User: The target is a DUF551 domain-containing protein from Enterobacterales, possibly just one domain of it.

Target sequence: MEWIKCSERMPEDRSGVLLWDADLEEVISGHYSHKTQLFYHHGHLIENEITHWCMPPQPEFFKLVVASN

The starting design is an 82-residue minibinder: SRAEELKRLLLRTFPSPTEMAGFLEILAAEVVRAIEGASEEKKRNSLSTLRQLKDFIVEKLLKEGKTERAERFTKDFNGIVN

Structure prediction before any mutation:
Amino acid sequence: MEWIKCSERMPEDRSGVLLWDADLEEVISGHYSHKTQLFYHHGHLIENEITHWCMPPQPEFFKLVVASN
Amino acid sequence: SRAEELKRLLLRTFPSPTEMAGFLEILAAEVVRAIEGASEEKKRNSLSTLRQLKDFIVEKLLKEGKTERAERFTKDFNGIVN
Repeated sequence: MEWIKCSERMPEDRSGVLLWDADLEEVISGHYSHKTQLFYHHGHLIENEITHWCMPPQPEFFKLVVASN
Repeated sequence: SRAEELKRLLLRTFPSPTEMAGFLEILAAEVVRAIEGASEEKKRNSLSTLRQLKDFIVEKLLKEGKTERAERFTKDFNGIVN
């Protein structure tokens, strides 16, 4: 996984990403809104400092979870 | 099993259970949306698989002494799938 600095570039609008919460020193889930220029977790504004984000490697996981048989 | 294959993939992909937890929240939300119109059997099987992964990650968080993180993750996960 590659962590990207928010100072270098932001994630795509409303894309689900992993976030580094620098205040809690913890990884959380969330997304970035280009309209508001703010990060959100389950619809709630994140007021803590988010310094890094990472694209989750979803396609292989998704396929295995939803496989019919 | 698929759950066991997914657990191995989690261990290979993420360096810590905290990252696994954040990832599973994202994955669970996408799965719930994708199966909304599916058969009841497919919904049940998909959700069962997600819950097995959730339990696995919770166990790892607790083993690392991260009780508060495990509680928050469980609450957030339940809000996504229920």

What site does it cover?

Expert: One part is a target helix displaying the hydrophobic Phe61, Phe62, Leu64, Val65 and Val66. The other includes the target strand from Glu26 to Ser29, with Leu18, His41 and His42 nearby. Binder helices 1 and 3 meet the first part, helix 4 meets the second, and helix 2 spans both. All structures and outcomes here are computed, so the rankings reflect predictions and not measured affinities.

User: What does F14H do, in the binder loop after helix 1?

Expert: F14H ranks lower than the starting design, which remains the incumbent, meaning the best so far. Binder Phe14 rests against target Met1, Pro57 and Phe61, whereas histidine finds no lasting contact. Binder Glu30 also loses its hydrogen bond to target Gln58. The smaller, more polar ring probably suits this hydrophobic cluster poorly.

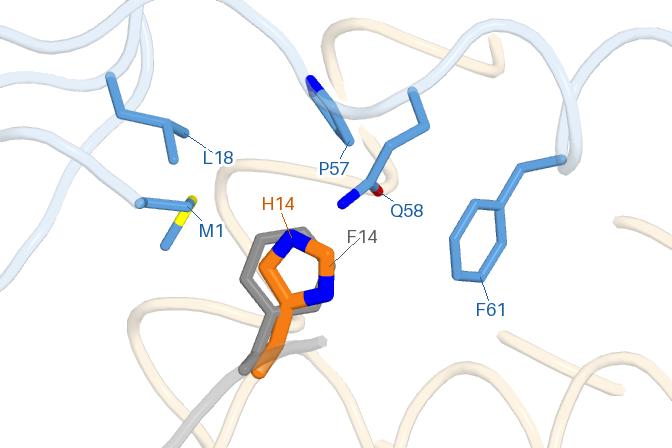
F14H, with the old side chain in gray, the new one in orange, and target Met1, Leu18, Pro57, Gln58 and Phe61 in blue. These views use one predicted model apiece and draw its polar contacts as dashes; the discussion ignores those that don't recur across predictions.

User: What about R2Y, at the start of helix 1?

Expert: R2Y leaves computed binding about level and is not kept. Arginine hydrogen-bonds to the backbone of target Ala67. Tyrosine gives up that bond but lies against target Leu64, Ala67 and Asn69, which may be an even trade.

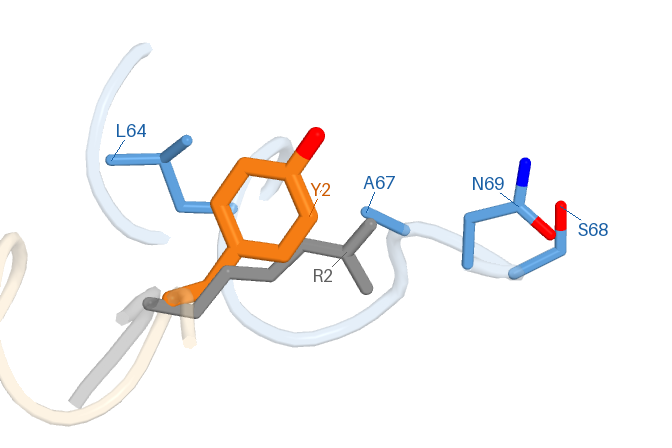
R2Y beside target Leu64, Ala67, Ser68 and Asn69.

User: And R72M, in helix 4?

Expert: R72M ranks about the same, so the incumbent stays. The salt bridge to target Glu26 disappears, and methionine only grazes target Ile28. However, Glu26 gains a hydrogen bond from binder Thr18 and a salt bridge from binder Lys66, which may compensate.

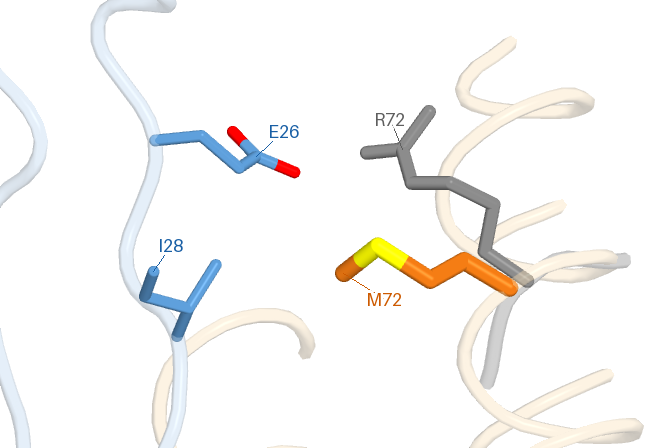
R72M with target Glu26 and Ile28.

User: How does V31F fare in helix 2?

Expert: Computed binding goes down sharply with V31F. Either side chain touches target Phe62, Val65 and Val66, but with phenylalanine, binder Glu5, Lys42 and Thr49 lose their contacts along the target helix. The bulky ring probably wedges apart surfaces that valine lets close.

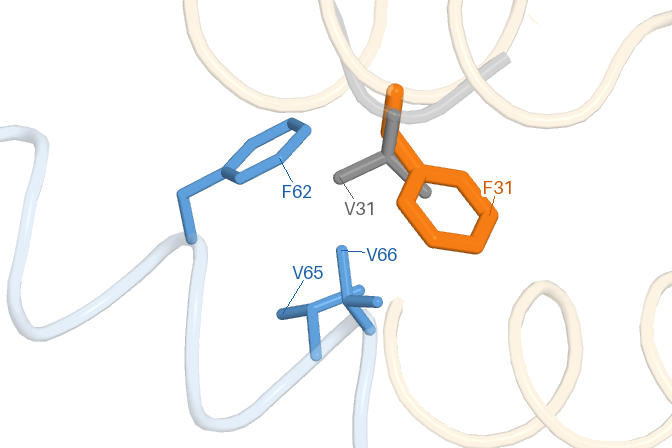
V31F with target Phe62, Val65 and Val66.

User: What happens with L50M, in helix 3?

Expert: L50M is computed to be unfavorable. Methionine touches target Val65 as leucine does, but binder Thr49 loses its contact with that valine, while binder Arg2 gains a hydrogen bond to target Asn69. Branched leucine may fit here more snugly than the longer, more flexible methionine.

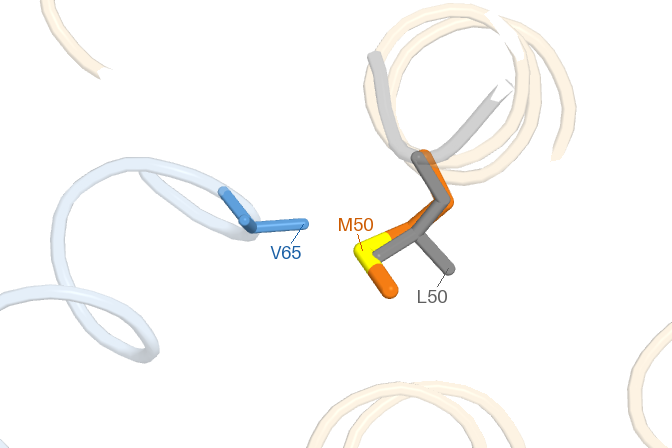
L50M next to target Val65.

User: What about L6A, in helix 1?

Expert: L6A is computed to be roughly neutral and is not carried forward. Leucine reaches target Phe61, Leu64 and Val65, while alanine reaches only Leu64. Binder Lys42 also comes away from target Val66. The contacts do not explain why these losses cost so little.

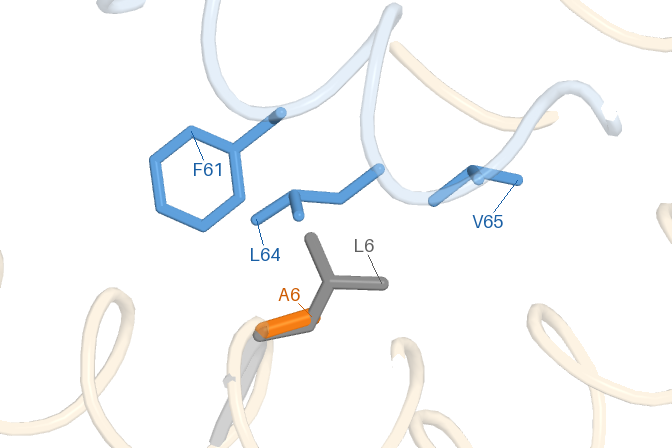
L6A with target Phe61, Leu64 and Val65.

User: And G22Q, in helix 2?

Expert: The G22Q design ranks far lower. Binder Gly22 lightly brushes target Leu18 and Ser29, and with glutamine the binder cannot be placed reliably on the target. The helix probably runs too close to the target strand to admit a long side chain.

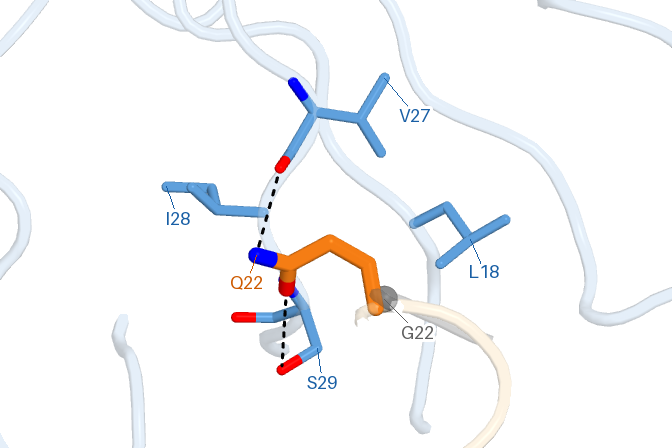
G22Q with target Leu18, Val27, Ile28 and Ser29.

User: What does E30P do, further along that helix?

Expert: E30P is computed to be strongly unfavorable. Glutamate's hydrogen bond to target Gln58 gives way to a proline contact with target Phe62. Binder Arg2 and Glu5 also lose hold of target Ala67 and Leu64. Proline lacks the backbone amide hydrogen a helix uses, so distortion could explain these distant losses.

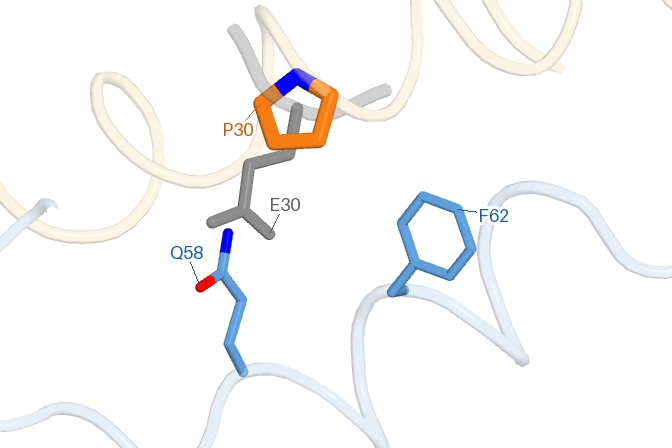
E30P beside target Gln58 and Phe62.

User: How does L9E compare, in helix 1?

Expert: With L9E, computed binding goes down. Leucine lies against target Glu60 and Phe61, whereas glutamate keeps only Phe61, and binder Arg2 no longer packs against target Ala67. A negative charge is probably ill suited to a spot between an acidic residue and an aromatic ring.

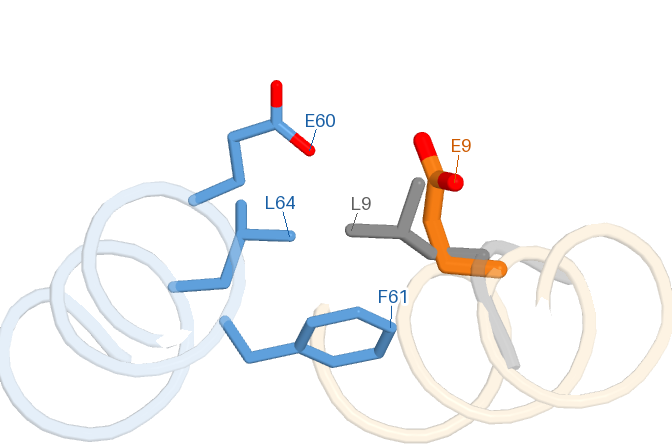
L9E with target Glu60, Phe61 and Leu64.

User: What about E19T, early in helix 2?

Expert: E19T ranks higher, and this design becomes the incumbent. Glutamate touches target Met1, Trp3 and Val27, and threonine keeps Met1 and Val27. Binder Arg69 loses its packing against target Glu26 and its hydrogen bond to the backbone of target Val27. Since contacts are lost, the benefit may come from removing a charge from largely nonpolar surroundings.

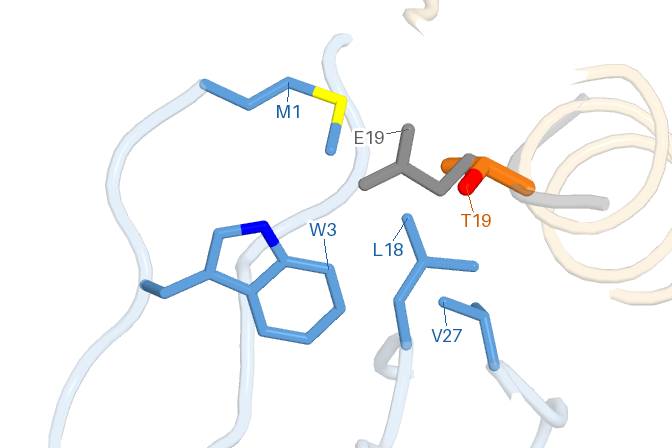
E19T among target Met1, Trp3, Leu18 and Val27.

User: And F23P, one helical turn along?

Expert: F23P sends computed binding steeply down, so the E19T design stays. Binder Phe23 nestles against target Pro56, Pro57, Gln58 and Phe61, while the proline design has no dependable predicted arrangement. Losing the ring and disturbing the helix could both contribute, and this edit cannot separate them.

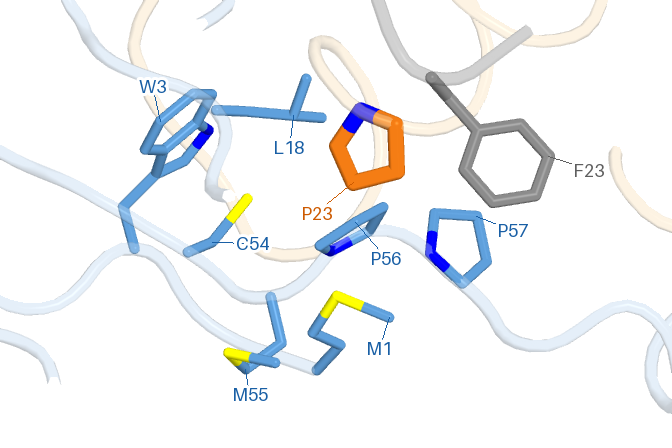
F23P with target residues including Leu18, Pro56 and Pro57.

User: What happens with E30N?

Expert: E30N is computed to be favorable and joins E19T in the incumbent. Asparagine keeps glutamate's hydrogen bond to target Gln58, and binder Arg69 regains its bond to the backbone of target Val27. A shorter, neutral side chain may serve Gln58 at a lower cost in shedding water, without the backbone strain expected of proline.

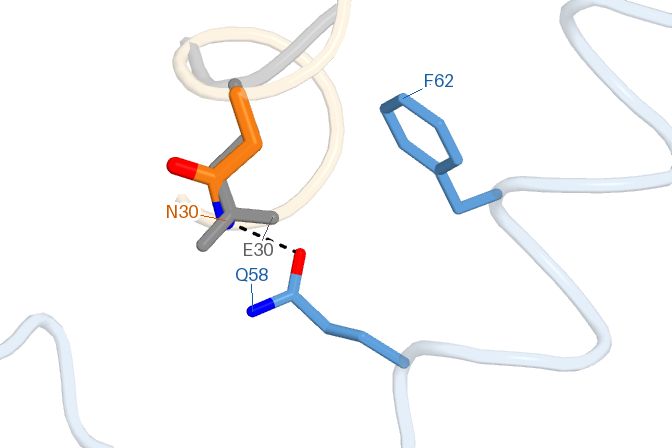
E30N beside target Gln58 and Phe62.

User: How does G22A fare?

Expert: Computed binding goes up with G22A, which is carried forward with E19T and E30N. Where glycine hardly reaches the target, alanine sits against target Val27, Ile28 and Ser29. Its methyl group seems to fill a gap too small for glutamine, and alanine also generally stabilizes a helix better than glycine.

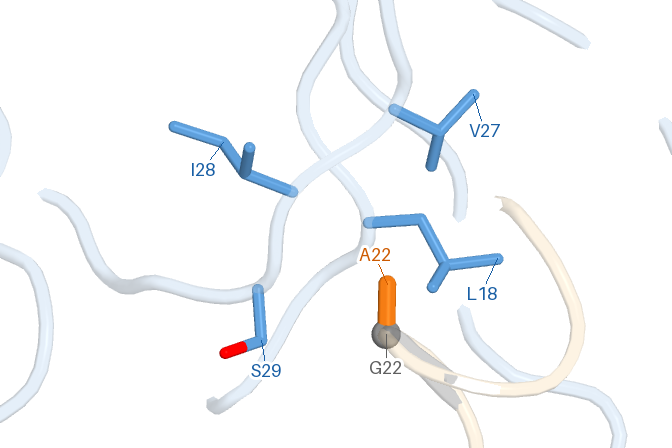
G22A with target Leu18, Val27, Ile28 and Ser29.

User: And A22T, at that same position?

Expert: A22T ranks far below the incumbent, so alanine stays. Alanine's fit against target Val27, Ile28 and Ser29 gives way to a complex too uncertain to interpret. Threonine branches right beside the backbone, and together with the glutamine result, this suggests room for little more than a methyl group.

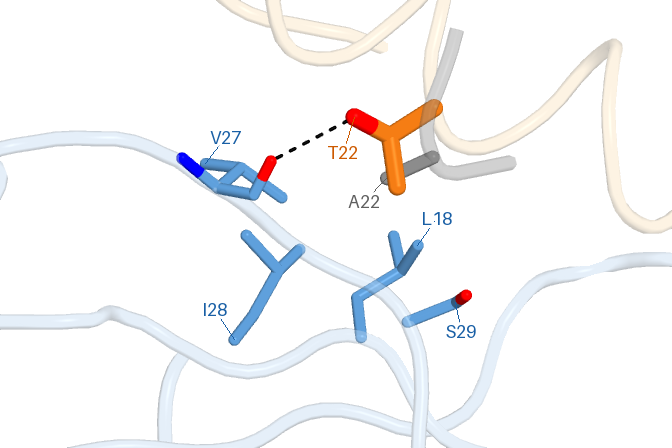
A22T with target Leu18, Val27, Ile28 and Ser29.

User: What does L6Y do, back in helix 1?

Expert: L6Y is computed to be highly unfavorable. Tyrosine keeps leucine's contacts with target Leu64 and Val65 and adds a hydrogen bond to the Leu64 backbone, but loses target Phe61. Binder Asn30 picks up a contact with target Phe62. Since alanine is tolerated here in the starting design, excess bulk is a likelier cause than the lost contact.

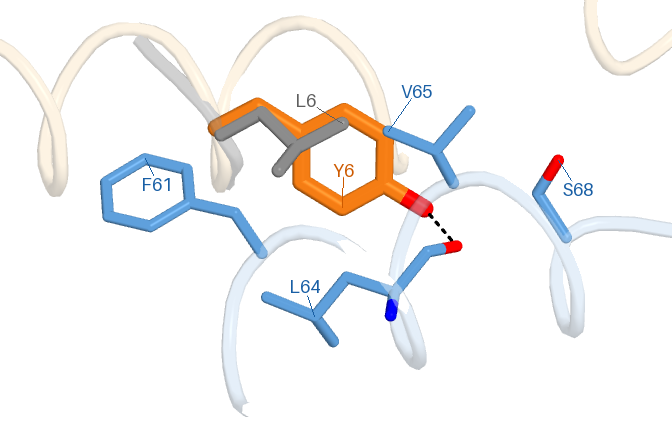
L6Y with target Phe61, Leu64, Val65 and Ser68.

User: How about R2K?

Expert: R2K ranks about level with the incumbent and is not adopted. Lysine preserves the hydrogen bond to the backbone of target Ala67 but not arginine's packing there. With tyrosine also neutral, this position appears permissive.

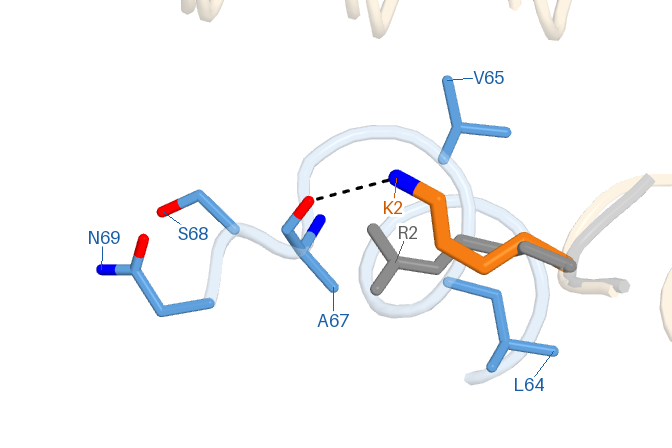
R2K near target Leu64, Val65, Ala67, Ser68 and Asn69.

User: What happens with K42T, in helix 3?

Expert: Computed binding is essentially unchanged by K42T, and the incumbent stands. Lysine leans on target Val66, while threonine has no persistent target partner. Binder Thr18 gains a contact with target Glu26, so the loss may be either minor or offset.

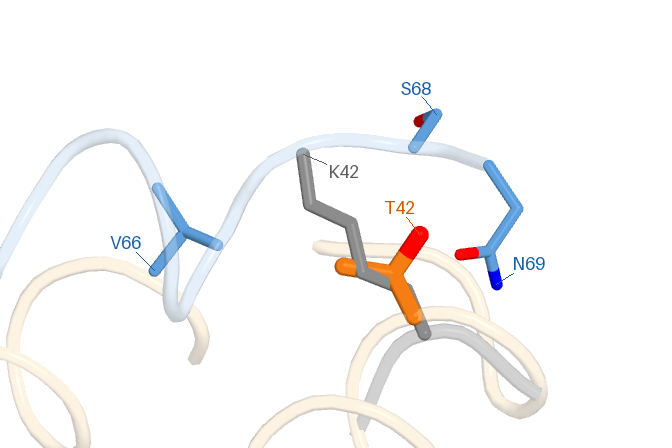
K42T near target Val66, Ser68 and Asn69.

User: And N45R, in the same helix?

Expert: N45R ranks about the same and is not kept. Asparagine only skims target Asn69, and arginine forms no stable contact, so this position probably contributes little with either side chain.

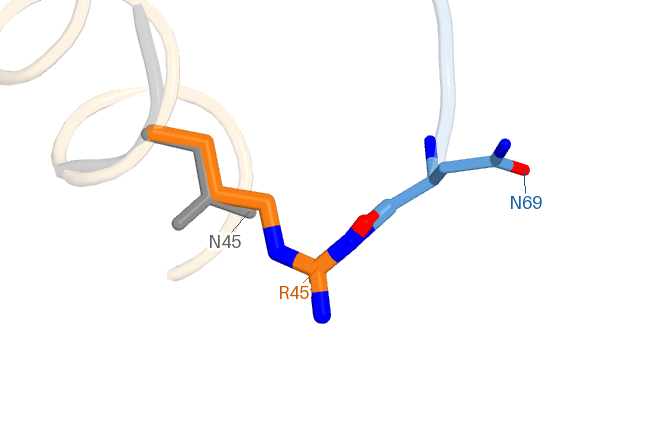
N45R near target Asn69.

User: Which design ranks highest overall?

Expert: The incumbent carrying E19T, G22A and E30N ranks far higher than the start, and its interface is predicted with confidence.

Its sequence: SRAEELKRLLLRTFPSPTTMAAFLEILAANVVRAIEGASEEKKRNSLSTLRQLKDFIVEKLLKEGKTERAERFTKDFNGIVN

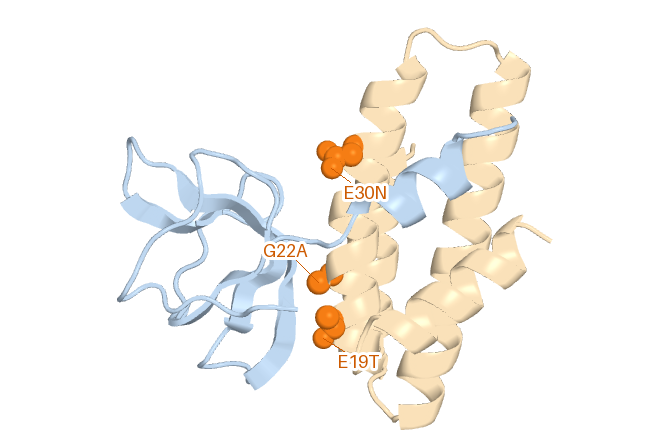
The whole final complex, with the target in pale blue, the binder in pale orange, and the side chains changed by E19T, G22A and E30N as orange spheres.

User: What does this target want from a binder?

Expert: The predictions favor a closely fitted hydrophobic face against the target helix. Binder Leu9, Phe14 and Phe23 gather around target Phe61, while binder Val31 and Leu50 meet target Val65, and each ranks above the replacement tried. Binder Ile26 and Leu27 add packing, and binder Glu25 and Asp76 hydrogen-bond to target His42 and His41 respectively, though no edit tests them.

Along binder helix 2, the predictions favor compact, uncharged side chains: threonine at 19 beside target Met1 and Val27, alanine at 22 against the target strand, and asparagine at 30 bonding to target Gln58. Binder positions 2, 42, 45 and 72 tolerate the edits tried without benefiting from them.

For predicted binding, the things to avoid in the binder are large aromatic rings at 6 and 31, side chains bigger than alanine at 22, a negative charge at 9, a polar ring at 14, and proline within helix 2.